Biochemist: How does an antibody grip a surface where greasy side chains sit among glutamates and arginines? That is the problem at this site on a bacterial cupin type-2 domain-containing protein.

The target sequence is: MIITRWQAPIIPSKQQVLMILESEGMEPYEQILEPAKKVGDHRKPFAEVRVIISGEMIFNVSGNQFVLRPGDRVEIPGNTRFSYVAQGGEPCVTVCAQRAI

The starting antibody Fv is: VH: EVQLVQSGAEVKKPGESLKISCKGSGYIFIFFPLGWVRQMPGKGLEWMGIITPFWSEVRYSPSFQGQVTISADKSITTAYLQWSSLKASDTAMYYCARPALSKYSVSLYWGQGTLVTVSS VL: DIVMTQTPLSSPVTLGQPASISCRSSQSLLTTKGDNKLSWLQQRPGQPPRLLIYKASNRYSGVPDRFSGSGAGTDFTLKISRVEAEDVGVYYCMQLKQLPFTFGGGTKVEIK

Structural biologist: All structures and outcomes here come from prediction, not measurement. H: and L: mark the antibody's heavy and light chains, and target residues have no prefix. Numbering runs sequentially along each chain, without an antibody scheme.

Biochemist: Does the first substitution, H:P33S, improve binding?

Structural biologist: No, it is a predicted regression. H:Pro33 rests against Met19, Ile20 and Ser23 on a target helix. Serine offers only a hydrogen bond to Ser23, and neighboring residues lose contact with Trp6 and Pro12. That bond probably cannot repay the lost nonpolar packing, so the starting sequence remains the working design.

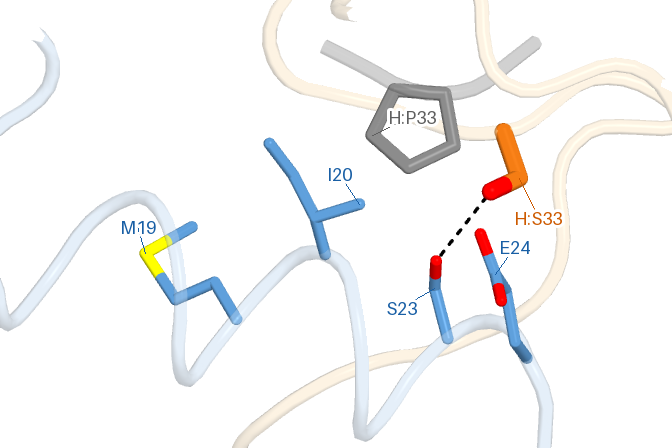
H:P33S is shown near Met19, Ile20, Ser23 and Glu24, with the old side chain gray, the new one orange and target residues blue. Only one of the repeated predictions is pictured each time, with dashes for its possible hydrogen bonds; the text goes by what most predictions agree on, which may be fewer bonds.

Biochemist: How is binding affected by H:E57I?

Structural biologist: Positively, in the prediction. Both side chains lie against Arg73, but the glutamate also puts negative charge near Glu75. Isoleucine keeps the packing and presumably relieves that repulsion. It joins the working design.

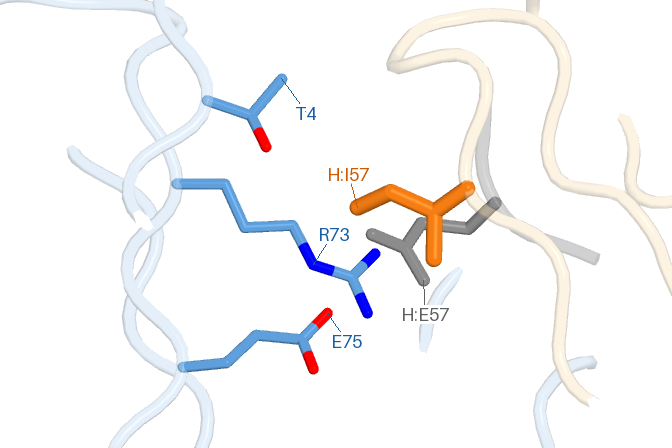
H:E57I is shown with Thr4, Arg73 and Glu75.

Biochemist: Does L:K97L weaken binding?

Structural biologist: No, predicted binding looks unaffected. Either residue merely grazes Gly25 from CDR-L3, so the charge seems to matter little. Lysine stays, since ties leave the working design unchanged.

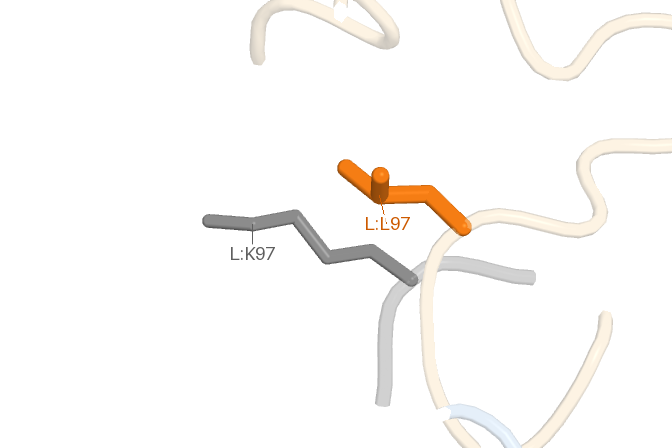
L:K97L is shown with no target residue close enough to draw.

Biochemist: Is H:R59D an improvement?

Structural biologist: No, modelled binding is neither better nor worse. This CDR-H2 arginine forms a salt bridge with Glu75 but sits near the positive Arg99, which aspartate only brushes. Losing an attraction and a repulsion together may balance out.

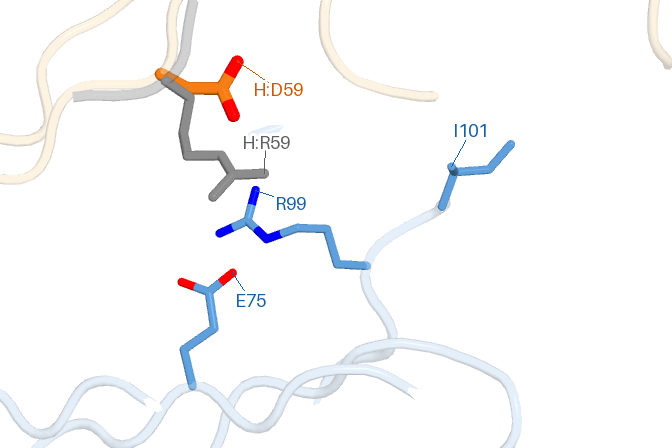
H:R59D is shown with target Glu75, Arg99 and Ile101.

Biochemist: What does H:P33Y+H:L101T do to binding?

Structural biologist: It makes predicted binding far worse. H:Pro33 normally contacts Ile20 and Ser23, while H:Leu101 in CDR-H3 covers Glu22 and Ser23 and makes a backbone hydrogen bond to the latter. The variant has no reliable docking geometry. Tyrosine may crowd the helix, or threonine may cover too little, but I cannot separate the two.

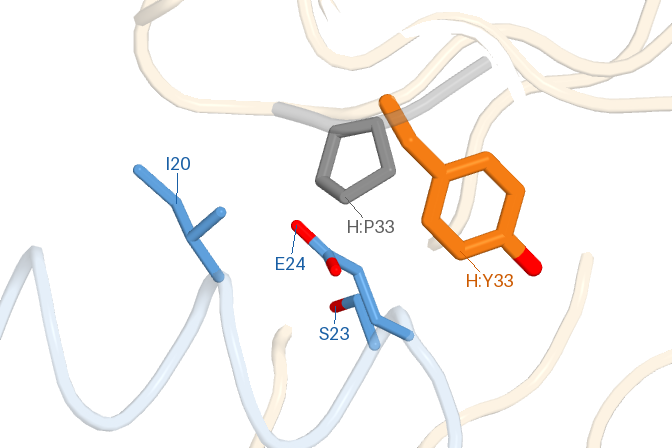
H:P33Y is shown with Ile20, Ser23 and Glu24.

Biochemist: Does H:F32Y+H:V106K weaken binding?

Structural biologist: No, it looks unchanged in the prediction. Either aromatic ring in CDR-H1 meets Met19, and neither valine nor lysine in CDR-H3 makes lasting target contact. The pair is not kept.

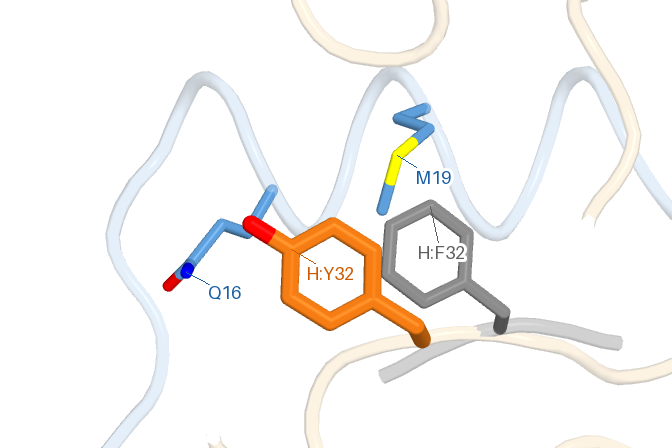
H:F32Y is shown with Gln16 and Met19.

Biochemist: Does L:L99Y improve matters?

Structural biologist: No, computed binding is about level. Leucine packs against target Glu24 and Ile101, whereas tyrosine skims Glu24 and Gly25. The salt bridge to Glu75 and a hydrogen bond to the Pro28 backbone disappear, while H:Phe54 gains contact with Ile20, perhaps compensating.

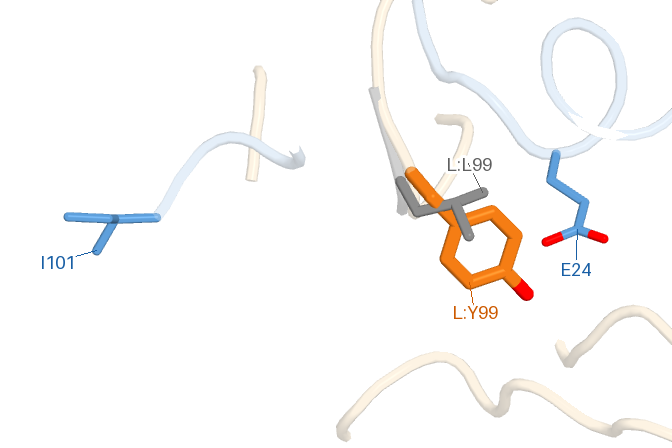
L:L99Y is shown with target Glu24 and Ile101.

Biochemist: How is binding affected by H:V58T+H:S107D?

Structural biologist: It isn't, really, as modelled. Neither position engages the target steadily before or after, so the added polar groups have no evident partner there.

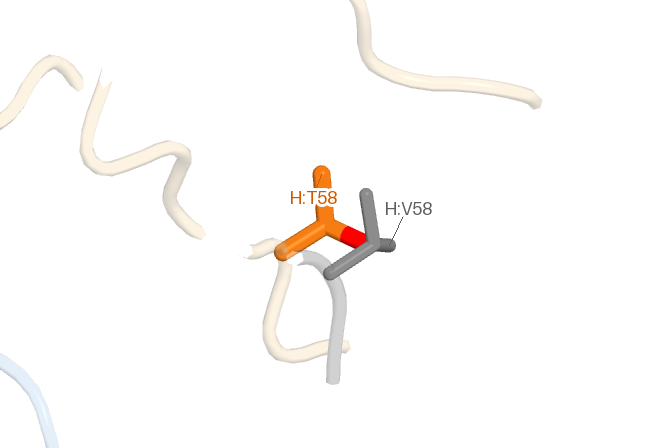
H:V58T is shown with no target residue within drawing range.

Biochemist: Does H:Y104W cost any binding?

Structural biologist: No, the prediction hardly moves. This CDR-H3 tyrosine has no persistent target contact in the working design, and the larger tryptophan finds none either.

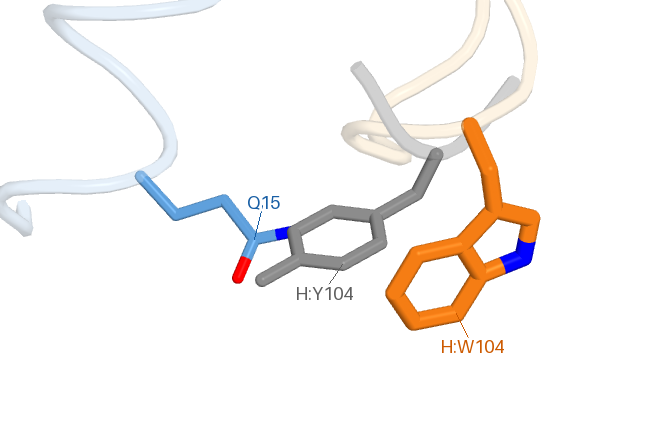
H:Y104W is shown with Gln15.

Biochemist: Is H:F32W an improvement?

Structural biologist: No, expected binding is much the same. Tryptophan leans on Met19 just as phenylalanine does, suggesting that the smaller ring already supplies the useful surface.

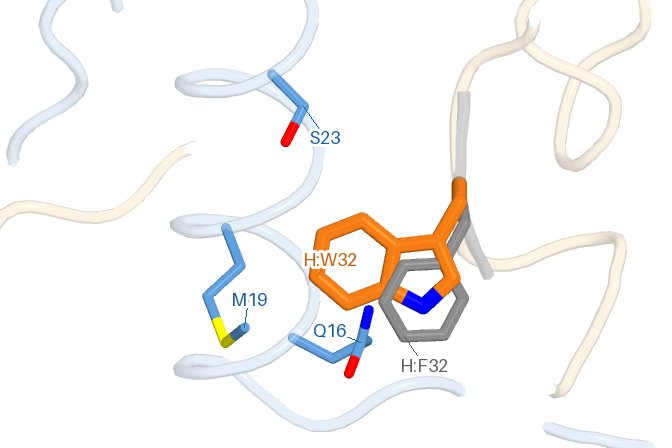
H:F32W is shown with Gln16, Met19 and Ser23.

Biochemist: How does binding respond to L:T31S?

Structural biologist: Hardly at all, by prediction. Removing the methyl group from this CDR-L1 threonine reduces its packing against Glu27 to a glancing touch, so that contact appears to contribute little.

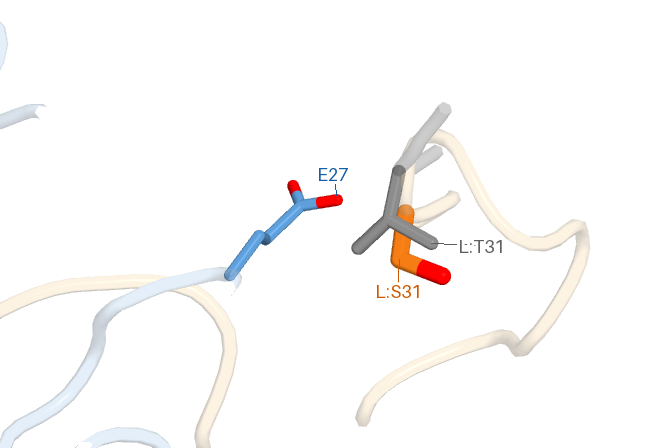
L:T31S is shown with Glu27.

Biochemist: Does L:L99N+L:F101S weaken binding?

Structural biologist: Yes, it is predicted to. Asparagine trades leucine's packing against target Glu24 and Ile101 for a hydrogen bond to the Glu24 backbone. Serine loses phenylalanine's contact with Gly25. Together they probably strip too much nonpolar surface from CDR-L3.

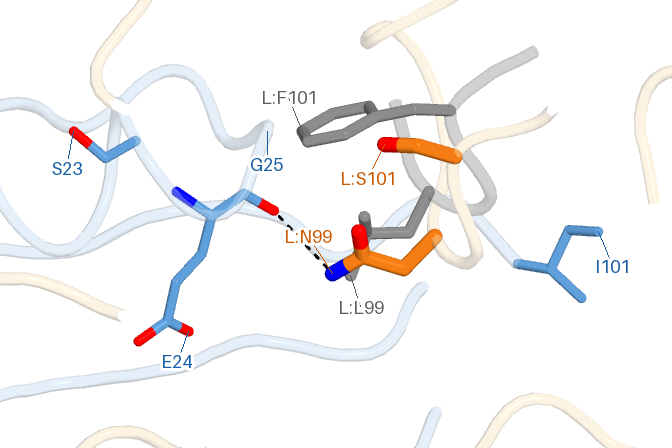
L:L99N+L:F101S is shown with target Ser23, Glu24, Gly25 and Ile101.

Biochemist: Does L:T31H+L:F101L bring an improvement?

Structural biologist: No, a computed regression. Histidine maintains contact with Glu27, but leucine does not hold onto Gly25, and L:Lys33 loses its hydrogen bond to the Pro28 backbone. This step and the previous one both remove the L:Phe101 ring, making that a suspect, though neither isolates it.

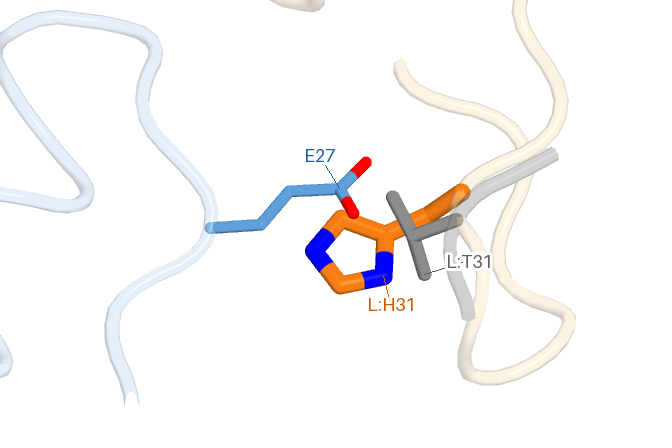
L:T31H is shown with Glu27.

Biochemist: How is binding affected by L:F101H alone?

Structural biologist: Not appreciably, in the model. Histidine gives up Gly25 and just reaches Ser23, L:Leu99 picks up Gly25, and the Glu75 salt bridge is lost. Direct contact between this position and Gly25 thus seems dispensable. A flat ring may be what suits it, and phenylalanine stays.

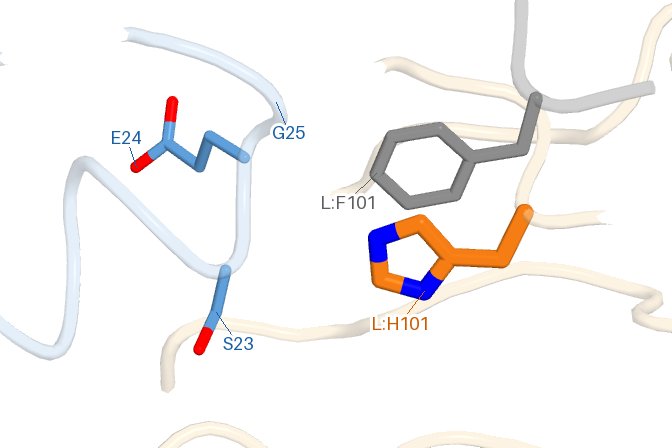
L:F101H is shown with Ser23, Glu24 and Gly25.

Biochemist: Does H:F32Y+H:P99L weaken binding?

Structural biologist: No, it strengthens predicted binding, and both substitutions enter the working design. Tyrosine retains the Met19 contact. In CDR-H3, proline grazes Ser23, and leucine grazes both Ser23 and Met19. These small differences do not explain the gain. The earlier tie involving H:F32Y points toward leucine or the combination, but H:P99L is not tested alone.

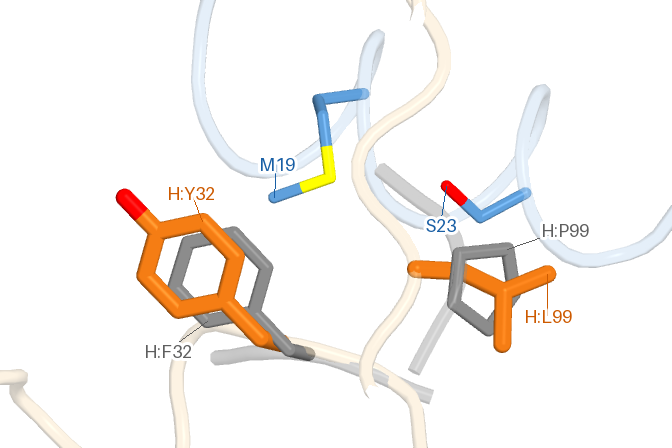
H:F32Y+H:P99L is shown with Met19 and Ser23.

Biochemist: Does H:L101I+H:S102I improve on that?

Structural biologist: No, predicted binding falls. H:Ile101 preserves the packing against Glu22 and Ser23 and the backbone hydrogen bond. H:Ile102 exchanges serine's faint touch on Glu22 for packing against Met19, and H:Leu99 settles against Ser23. The contacts leave the loss unexplained, although adjacent beta-branched residues might strain the loop.

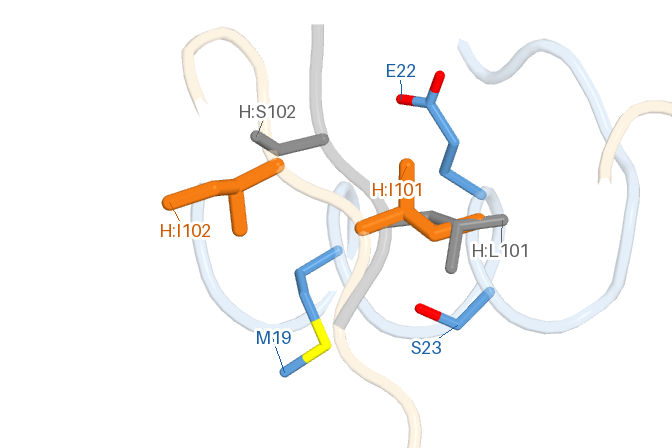
H:L101I+H:S102I is shown with Met19, Glu22 and Ser23.

Biochemist: How does H:Y32V+H:T52Y affect binding?

Structural biologist: Negatively, as computed. Valine loses Met19, and H:Tyr52 replaces threonine's hydrogen bond to Glu24 with one to Ser23, plus packing against Ile20. The antibody shifts, gaining CDR-H1 contacts with Trp6, Gln7 and Ala8 while H:Pro33 leaves the helix and H:Phe54 leaves Pro12. The new contacts apparently do not make up for the original fit.

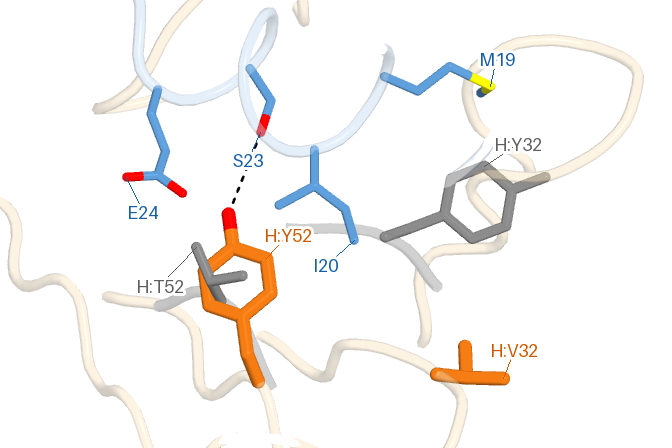
H:Y32V+H:T52Y is shown with Met19, Ile20, Ser23 and Glu24.

Biochemist: Does H:T52D+H:W55I weaken binding?

Structural biologist: Yes, the predicted loss is large. H:Trp55 spans Thr4, Ile20, Val51 and Arg73 and hydrogen-bonds to the Gly71 backbone. Isoleucine keeps only Thr4 and Arg73, and its side chain cannot donate that bond. H:Asp52 gains a salt bridge with Arg73 but places a negative charge beside Glu24, threonine's former partner. H:Phe54 also loses Pro12, and H:Ile57 loses Arg73. Lost packing and repulsion could both contribute.

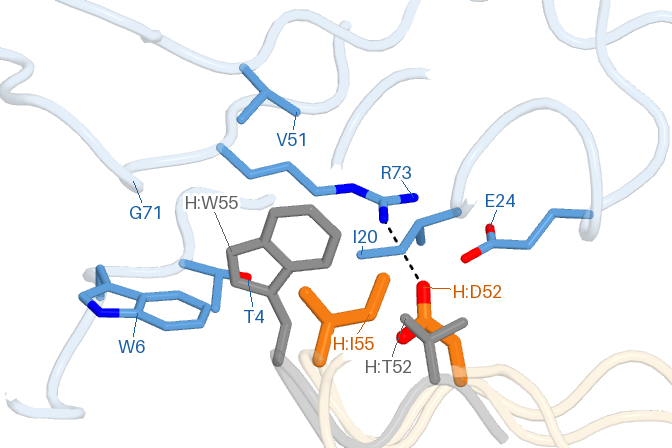
H:T52D+H:W55I is shown with Thr4, Trp6, Ile20, Glu24, Val51, Gly71 and Arg73.

Biochemist: Which design comes out best overall?

Structural biologist: The one carrying H:F32Y+H:E57I+H:P99L. Its predicted binding is far better than the start's, with moderate confidence in the modelled interface.

Its sequence is: VH: EVQLVQSGAEVKKPGESLKISCKGSGYIFIFYPLGWVRQMPGKGLEWMGIITPFWSIVRYSPSFQGQVTISADKSITTAYLQWSSLKASDTAMYYCARLALSKYSVSLYWGQGTLVTVSS VL: DIVMTQTPLSSPVTLGQPASISCRSSQSLLTTKGDNKLSWLQQRPGQPPRLLIYKASNRYSGVPDRFSGSGAGTDFTLKISRVEAEDVGVYYCMQLKQLPFTFGGGTKVEIK

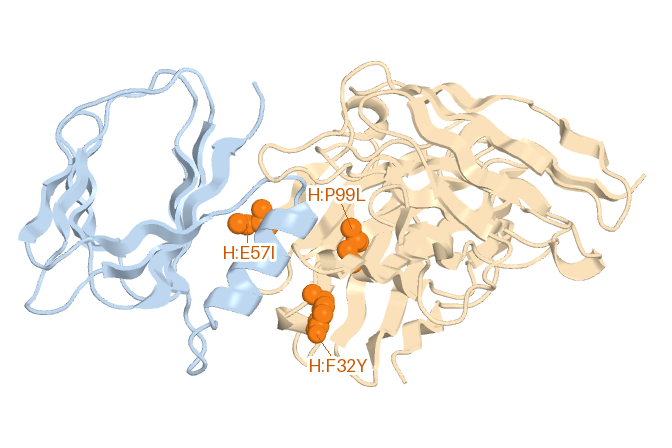
The whole final complex shows the target in pale blue and the antibody in pale orange, with side chains that differ from the start as orange spheres.

Biochemist: What does this target want from a binder?

Structural biologist: The predictions favor nonpolar coverage of the helix around Met19, Ile20 and Ser23, using compact H:Pro33, an aromatic residue such as H:Tyr32 paired with H:Leu99, and H:Leu101. In CDR-H2, the favored design places the rings of H:Phe54 over Trp6 and Pro12 and of H:Trp55 over Ile20 and Val51. Small, neutral H:Thr52 bonds to Glu24, and uncharged H:Ile57 lies against Arg73.

The light chain adds polar links whose importance is not tested directly, including L:Thr32 to Glu27 and L:Lys37 to Glu22. It also seems to benefit from a ring where L:Phe101 sits.

The predictions disfavor glutamate in place of H:Ile57, replacing H:Pro33, and trading packing for a lone hydrogen bond. Paired substitutions also caution against bulk or charge at H:Thr52, shrinking H:Trp55, and adjacent isoleucines in CDR-H3. Simply enlarging an aromatic ring brings no predicted gain.